# Nanobody substitutions against an archaeal MoaD/ThiS family protein

The target was a MoaD/ThiS family protein from a Candidatus Bathyarchaeota archaeon. Its site comprised a largely hydrophobic strand surface, a neighboring helix and loops bearing charged residues.

Target sequence: MKIEVKYYAWMREAVGEKEVLEVEEGSTVEKVVKKLIERHASLKEENFIVAVDGRIVNWDTGLKNGDIMALFPPAGGG

Starting nanobody: QVQLVESGGGLVQAGGSLRLSCAASGYTSSIEIVGWFRQAPGKEREGVAAMELEEGEKLYADSVKGRFTISRDKGKNTVYLQMDSLKPEDTATYYCAAIVSSGTVRGRWQWGQGTQVTVSS

Modelled complex:
């Protein structure tokens, strides 16, 4: 299935505005975020704030084909 | 570079409403994203709502969608969080936050001091 990833703040400059990622059916936000960290050395921080289709979600949230996943910098932990 | 001051918190009964305000000052033209976060005692800070200013997109946590509304005053440097149908689990310190596109703090959340919201059952 295909997921669109949008990057905000410093991640937009480090990675790009957006990308399309092909992932396994039933993938969670966590699985996709881990893939993005593997693909992009500039993504060092964990616990990114993630939104799916206009909703801020927990990382165990399941994704479906055509979802738009937005990444924001982490809020907690400094 | 940007200062954020929250107001409008208080004590309210379940089912009630509050409107939080966040006044921004300083280099506000560089603000790229504004948002509201909350932290309950013993818990980690969590995102509640955010607004991306370039495209105008609004984002909400699942737990507040349909009950909370983020908005911005036209032509002003003020961001609001309208909180309706409040529940005891909404009790937390609420923080206004912004990400700026320039300066030494570029790309990092800038935080307000927080305002307390307490929802009694």
């Amino acid at each position: 299935m295909k997921i669109e990833v949008k990057y905000y703040a410093w991640m937009r400059e480090a990675v790009g505005e957006k990308e399309v990622l092909e992932v396994e059916e039933g993938s969670t936000v966590e699985k996709v975020v881990k893939k993005l960290i593997e693909r992009h050395a500039s993504l060092k921080e964990e616990n990114f704030i993630v939104a799916v289709d206009g909703r801020i979600v927990n990382w165990d949230t399941g994704l479906k084909n055509g979802d738009i996943m937005a990444l924001f910098p982490p809020a907690g932990g400094g | 570079q940007v200062q954020l001051v929250e107001s409008g918190g208080g004590l309210v009964q379940a089912g009630g409403s509050l409107r939080l305000s966040c006044a921004a000052s300083g280099y506000t033209s560089s603000i790229e994203i504004v948002g509201w976060f909350r932290q309950a005692p013993g818990k980690e800070r969590e995102g509640v709502a955010a607004m991306e200013l370039e495209e105008g997109e609004k984002l909400y946590a699942d737990s507040v969608k349909g009950r909370f509304t983020i908005s911005r005053d036209k032509g002003k440097n003020t961001v609001y969080l309208q909180m309706d149908s409040l529940k005891p689990e909404d009790t937390a310190t609420y923080y206004c936050a912004a990400i700026v596109s320039s300066g030494t703090v570029r790309g990092r959340w800038q935080w307000g001091q927080g305002t307390q919201v307490t929802v009694s059952s």

All structures were modelled, and every gain, loss or neutral effect described is a computed estimate rather than a measurement. Numbering is sequential along each chain, not by an antibody scheme. Each mutant was made from, and compared with, the best design to that point, called the working design.

## The binder loops and the target helix

The CDR2 mutant p.Glu52Asp with p.Glu54Arg scored about level with the starting design and was not retained. Binder Asp52 rested against target Tyr8 as the glutamate had. Binder Glu54 had only grazed target Arg12, and arginine found no steady partner, so the charge reversal had little to disrupt.

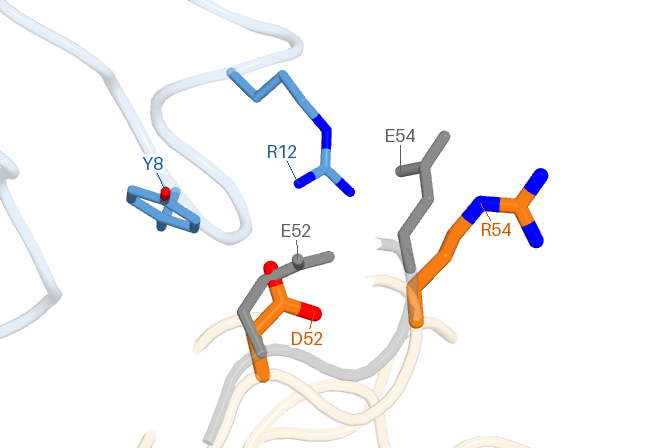
Substitutions p.Glu52Asp and p.Glu54Arg are shown near target Tyr8 and Arg12, with old side chains gray, new ones orange and target residues blue. These views use one predicted model apiece and draw its polar contacts as dashes; the discussion ignores those that don't recur across predictions.

Combining p.Ile33Ala, p.Ser101Gly and p.Arg106Pro was predicted to be tolerated, without a gain that would justify keeping it. The nanobody adopted a different pose. Binder residue 33 left target Tyr8 and Phe72 for Ile49, residue 106 exchanged a salt bridge with target Glu13 for packing on target Trp59, and Gly101 brushed target Asn47. The result therefore said little about the original pose.

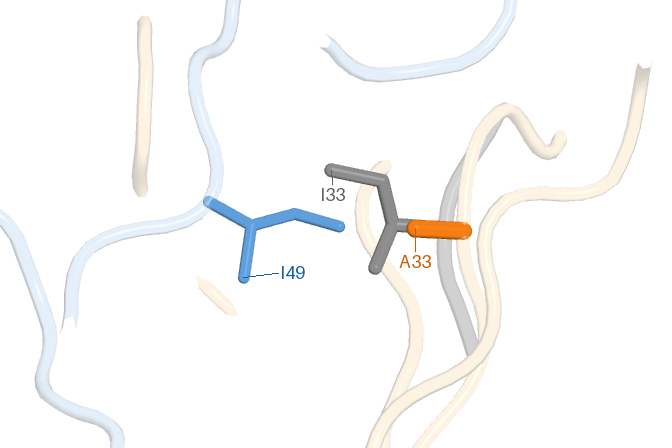
Substitution p.Ile33Ala is shown with target Ile49, the old binder laid onto the new pose.

With p.Glu32Lys and p.Glu52Arg, predicted affinity fell. No reliable pose emerged. Binder Glu32 had formed a salt bridge with target Arg12, and Glu52 had lain against target Tyr8. Two added positive charges near Arg12 were plausibly unfavorable, although their effects were not separated.

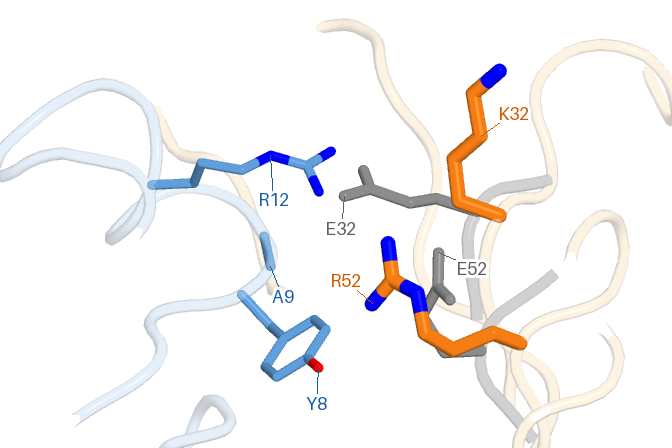
Substitutions p.Glu52Arg and p.Glu32Lys are laid onto the earlier pose beside target Tyr8, Ala9 and Arg12.

The pair p.Glu32Asn and p.Gly107Arg left the modelled interface about as good as before and was set aside. Binder Asn32 lost the bridge to target Arg12, while Arg107 only skimmed target Trp10. Binder Arg106 gave up target Glu13 and settled against Trp10. Either the two salt bridges contributed little or the new packing compensated.

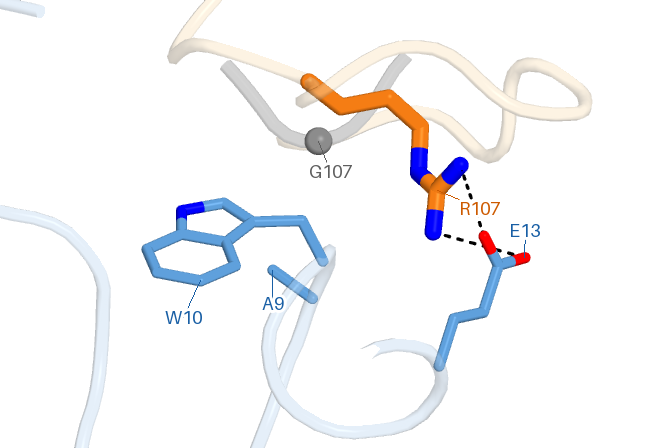
Substitution p.Gly107Arg is shown with target Ala9, Trp10 and Glu13.

## The surface around target Trp10 and Pro73

The CDR3 substitution p.Ile99Phe was predicted to stabilize the complex greatly and gave a new working design. Isoleucine had contacted target Ala9 and Pro73; the broader aromatic ring kept both and reached Trp10, probably covering this nonpolar patch more fully. Elsewhere, binder Ile33 gained target Pro73, Ala50 met target Phe72, and Glu52 bridged to target Arg12. The Ile33 contact and Glu57 hydrogen bond from the binder to target Tyr8 were lost, as was binder Leu59's contact with target Gly54.

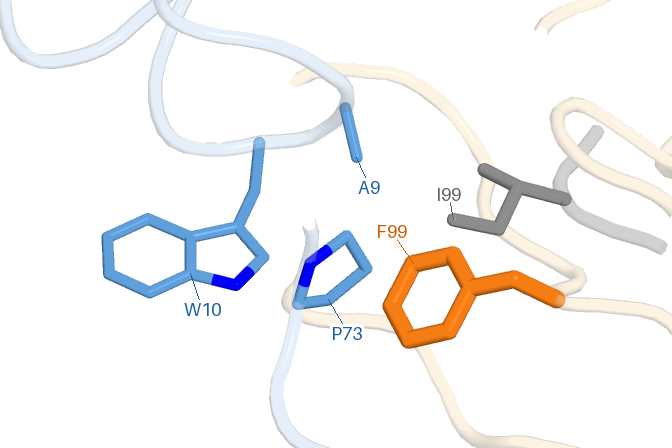
Substitution p.Ile99Phe is shown with target Ala9, Trp10 and Pro73.

Mutant p.Arg106Glu scored below this working design. Binder Arg106 had by now lain against target Trp10, hydrogen-bonded to the Ser42 backbone and paired with Glu46. Glutamate replaced these contacts with a salt bridge to target Lys44 but sat near the like charge of Glu46, apparently a poor exchange.

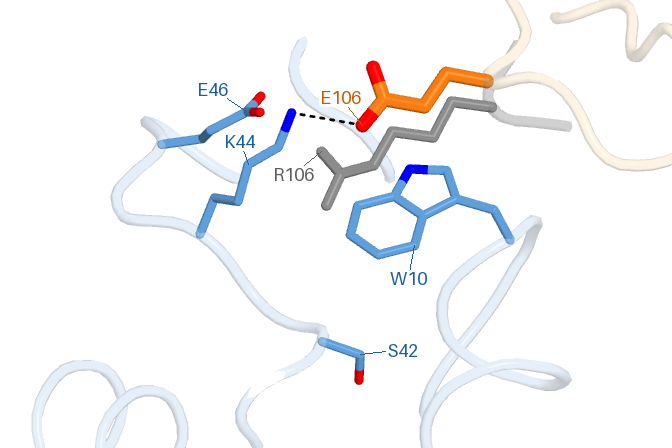
Substitution p.Arg106Glu is shown with target Trp10, Ser42, Lys44 and Glu46.

The CDR1 substitution p.Ile33Val was predicted to be severely damaging. Binder Ile33 had packed against target Phe72 and Pro73, and removing a single methyl group left no dependable pose. This suggested a close fit in the present arrangement; alanine had been tolerated only alongside other substitutions and in another pose.

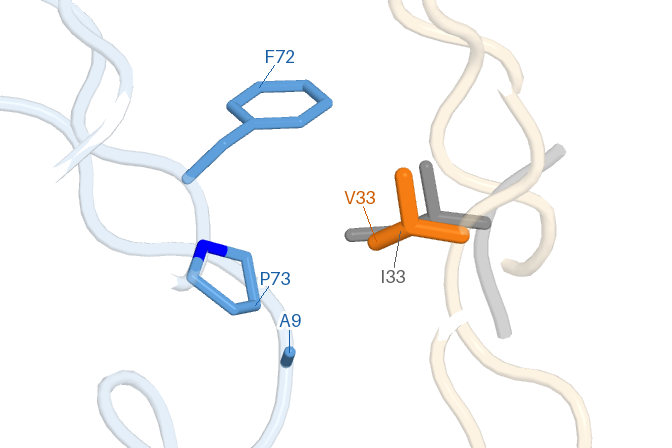
Substitution p.Ile33Val is shown with target Ala9, Phe72 and Pro73.

Introduced alone, p.Arg106Pro made the modelled interface deteriorate sharply. Proline retained none of the arginine's contacts with target Trp10, Ser42 and Glu46. It lacks both reach and charge, and the alternative packing seen in the earlier triple mutant did not recur.

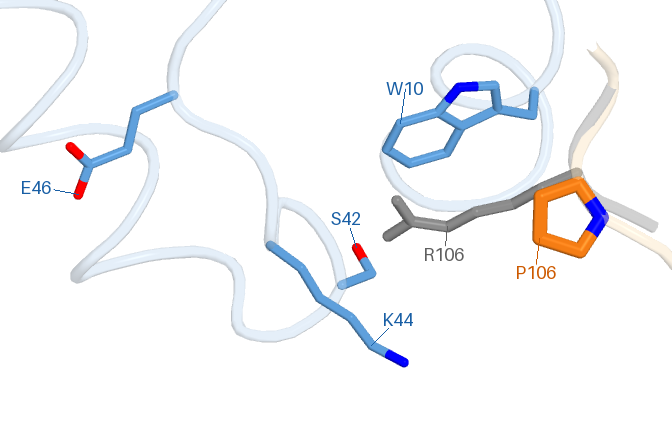
Substitution p.Arg106Pro is shown with target Trp10, Ser42, Lys44 and Glu46.

Together, p.Ile33Phe and p.Lys58Asn were predicted to destabilize the complex strongly. The nanobody could not be placed with confidence. Binder Lys58 had made only marginal contact with target Gly54, so crowding of the new ring against target Phe72 and Pro73 was the likelier cause, though it was not isolated.

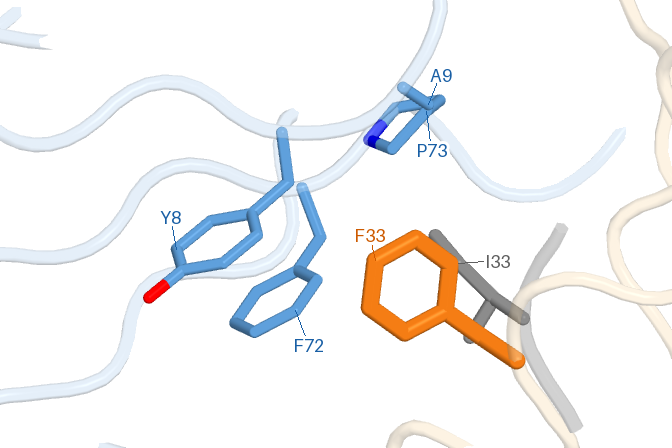
Substitution p.Ile33Phe is shown with target Tyr8, Ala9, Phe72 and Pro73.

## CDR2 and the target strands

The combination p.Glu54Arg, p.Glu57Tyr and p.Thr104Gly was predicted to be advantageous and was carried forward. Where binder Glu57 had touched only target Tyr8, tyrosine also covered Gly54, Ala70 and Phe72 and hydrogen-bonded to the Gly54 backbone. Binder Arg54 traded a salt bridge with target Arg12 for one with Glu17, lying against Arg12 despite their like charges. Binder Glu55 gained a bridge to target Lys6, and residue 104 remained without a steady contact. The tyrosine's wider coverage was a plausible but unproven source of the gain.

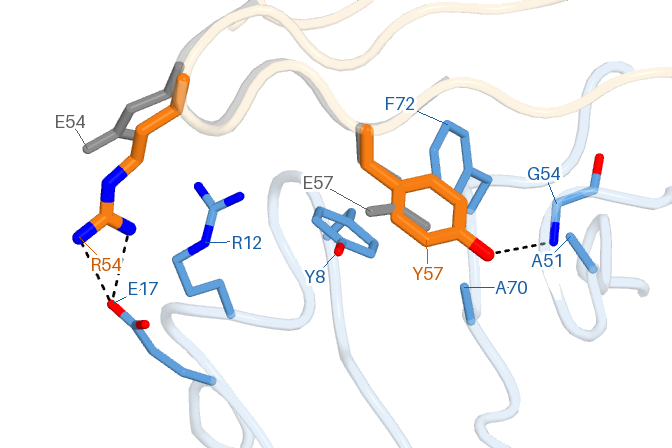
Substitutions p.Glu57Tyr and p.Glu54Arg are shown with target residues including Tyr8, Arg12, Glu17, Gly54 and Phe72.

Predicted affinity fell steeply with p.Leu59Ser and p.Phe99Leu. Binder Leu59 had covered target Ala51, Gly54, Ile56 and Phe72, while Phe99 had covered target Ala9, Trp10 and Pro73. No credible pose remained, presumably because both nonpolar contacts were reduced at once.

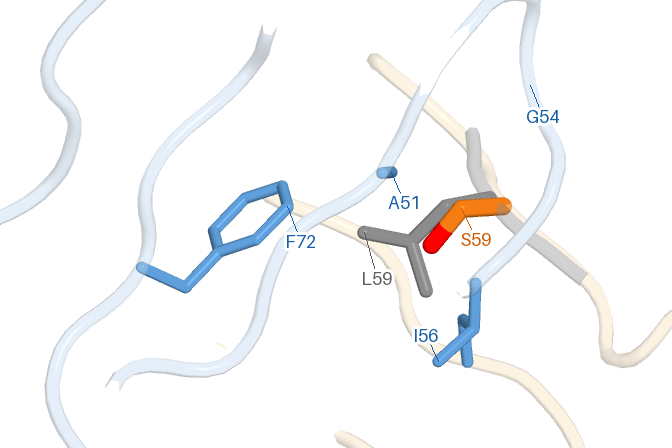
Substitution p.Leu59Ser is shown with target Ala51, Gly54, Ile56 and Phe72.

The mutant carrying p.Ser29Asp and p.Glu52Asp scored above the working design and replaced it. Binder residue 29 had no steady partner before or after. The shorter Asp52 kept target Tyr8 and the Arg12 salt bridge but left Phe72, which binder Ala50 now contacted. Withdrawing a carboxylate from that ring may have helped, although the same substitution had brought no gain in the first mutant's different context.

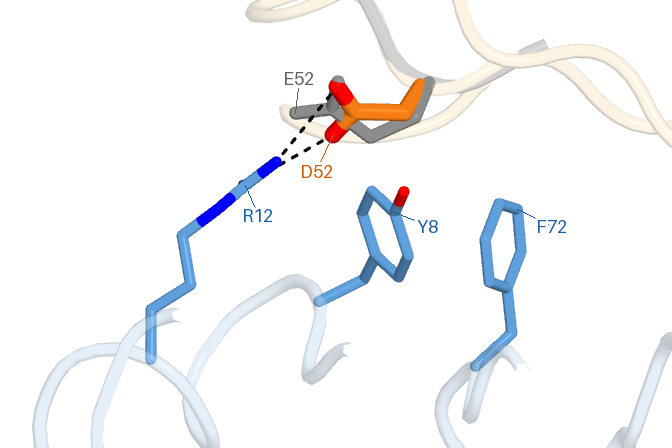
Substitution p.Glu52Asp is shown with target Tyr8, Arg12 and Phe72.

The set p.Asp52Gly, p.Tyr57Phe and p.Arg106Val was predicted to be highly damaging. It yielded no trustworthy pose. The substitutions removed the side-chain groups that had paired with target Arg12 and Glu46, along with the tyrosine hydroxyl, the probable donor to the target Gly54 backbone. Their individual costs were unresolved.

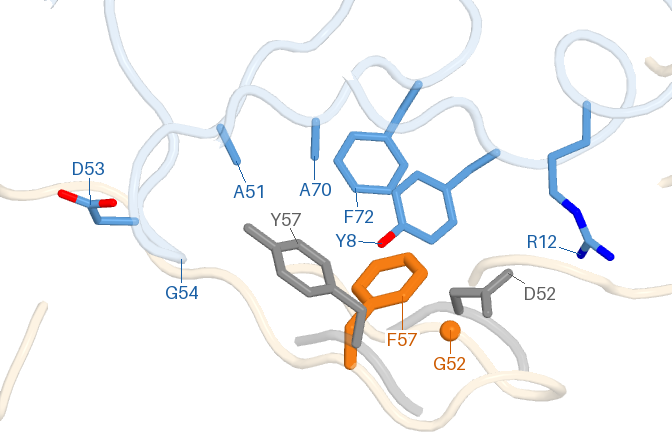
Substitutions p.Tyr57Phe and p.Asp52Gly are shown with target residues including Tyr8, Arg12, Gly54 and Phe72.

With p.Tyr57Arg, p.Leu59Ile and p.Gly107Pro, the modelled interface deteriorated markedly. Binder Ile59 preserved the leucine's contacts. Binder Arg57 packed and hydrogen-bonded with target Tyr8, but lost Ala70, Phe72 and Gly54 and approached the like charge of Lys6. Binder Pro107 met target Trp10, while Arg106 lost both Trp10 and Glu46. Either group of losses could have contributed.

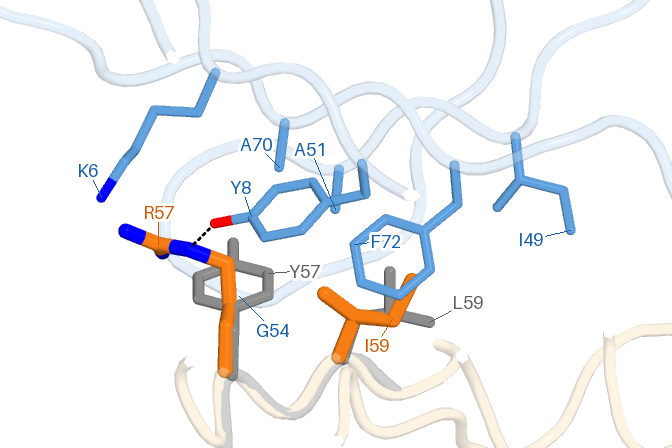
Substitutions p.Leu59Ile and p.Tyr57Arg are shown with target residues including Lys6, Tyr8, Gly54 and Phe72.

## The target's C-terminal loop and strand face

Mutant p.Glu32Asp with p.Trp109Thr scored far below the working design. Binder residue 32 stayed against target Ala9. Binder Trp109 had packed on target Pro73 and Ala75 and hydrogen-bonded to the backbone of Pro73 and Pro74, whereas threonine made only a hydrogen bond to the Gly76 backbone. Binder Phe99 also lost target Ala9 and Trp10, suggesting that the tryptophan helped position its neighbor.

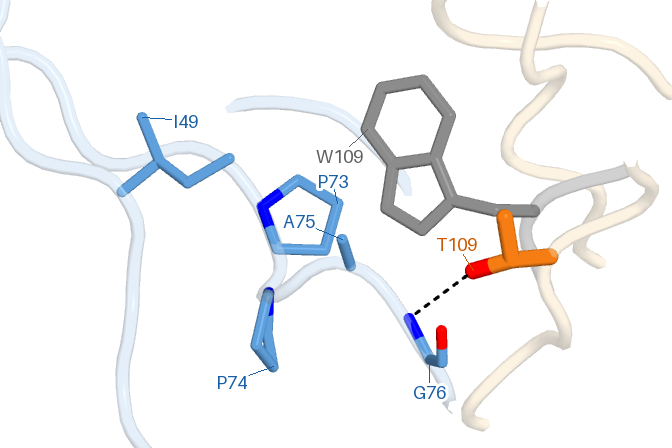
Substitution p.Trp109Thr is shown with target Ile49, Pro73, Pro74, Ala75 and Gly76.

When p.Glu32Asp was paired instead with p.Glu55Asp, predicted affinity rose, and both were kept. Binder Asp32 made only slight contact with target Ala9. Binder Asp55 retained the hydrogen bond to target Tyr8 and the bridge to Arg12, and added packing on Tyr8. It lost the bridge to target Lys6 but no longer lay near Glu17, which may have relieved repulsion. This outcome also implicated p.Trp109Thr in the preceding loss.

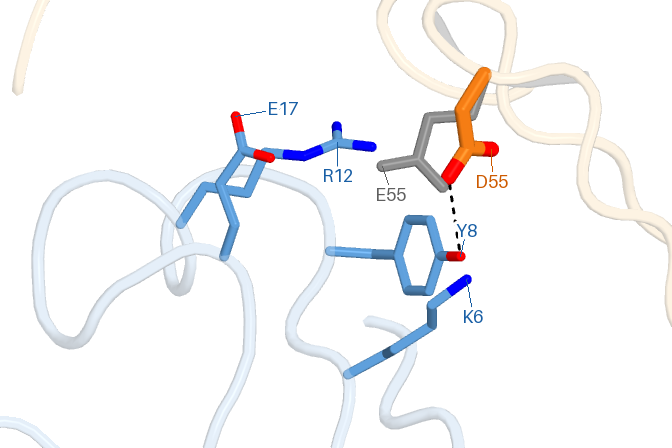
Substitution p.Glu55Asp is shown with target Lys6, Tyr8, Arg12 and Glu17.

The pair p.Asp55Phe and p.Leu59Trp was predicted to destabilize the complex severely. No well-defined pose was found. Phenylalanine could not supply binder Asp55's polar bonds to target Tyr8 and Arg12, and tryptophan may have been too bulky for the space over target Ala51, Gly54, Ile56 and Phe72.

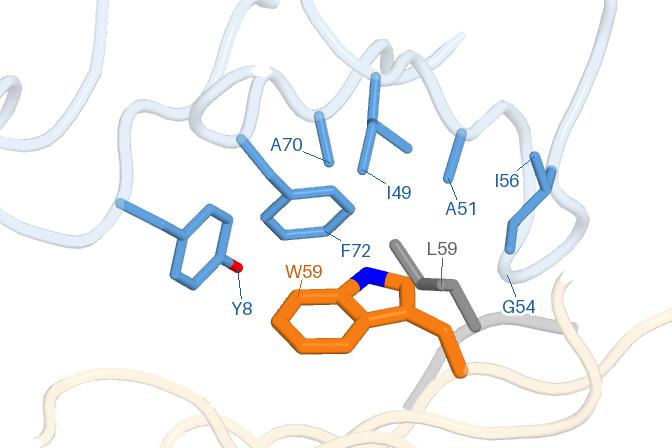
Substitution p.Leu59Trp is shown with target residues including Ala51, Gly54, Ile56 and Phe72.

On its own, p.Leu59Phe scored far below the working design. The ring kept all the leucine's partners and added target Ile49, and binder Asp32 and Arg106 gained contacts. However, binder Ile33 and Trp109 lost their packing on target Pro73, and Ala50 left target Phe72. The extra bulk apparently disturbed the central fit.

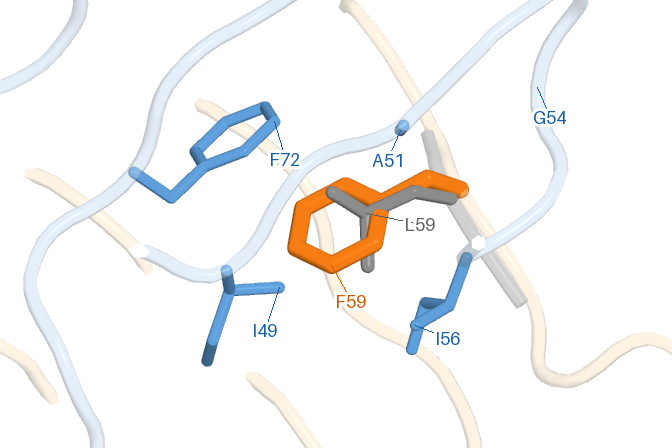
Substitution p.Leu59Phe is shown with target Ile49, Ala51, Gly54, Ile56 and Phe72.

## The interface as a whole

The best design carried p.Ser29Asp, p.Glu32Asp, p.Glu52Asp, p.Glu54Arg, p.Glu55Asp, p.Glu57Tyr, p.Ile99Phe and p.Thr104Gly. It scored far above the starting nanobody, and its interface was predicted with confidence.

Final nanobody: QVQLVESGGGLVQAGGSLRLSCAASGYTDSIDIVGWFRQAPGKEREGVAAMDLRDGYKLYADSVKGRFTISRDKGKNTVYLQMDSLKPEDTATYYCAAFVSSGGVRGRWQWGQGTQVTVSS

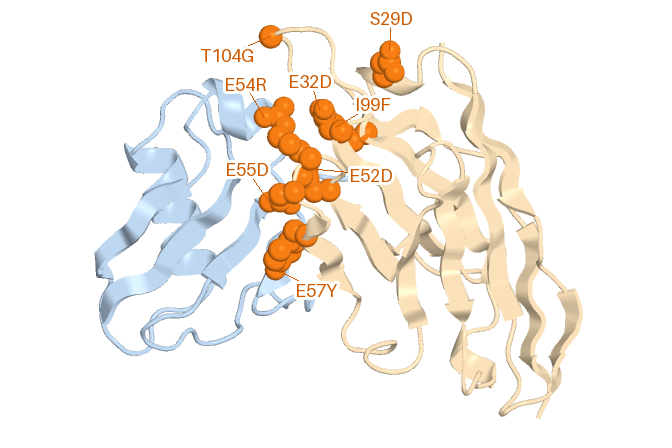
The final complex is shown with the target pale blue, the binder pale orange and side chains that differ from the start as orange spheres.

The predictions favored a closely fitted nonpolar center, with binder Phe99 over target Ala9, Trp10 and Pro73, and medium-sized aliphatic side chains, Ile33 and Leu59, around target Phe72. Binder Tyr57 and Trp109 suited the flanks, where each combined aromatic packing with hydrogen bonding to the target backbone. Binder Phe37 and Trp111, against target Ala75, and the Tyr60 backbone, bonded to target Gly54 and Ile56, featured in both the starting and final interfaces but were never varied.

At the rim, the predictions favored short acidic side chains at binder positions 52 and 55, facing target Tyr8 and Arg12, and arginine at 106, spanning target Trp10 and Glu46. The clearest changes to avoid in this pose were shortening Ile33, enlarging Leu59 and replacing Arg106 with glutamate or proline. Combined mutants also argued against shrinking Phe99 or Trp109 and against removing the acids at 52 and 55.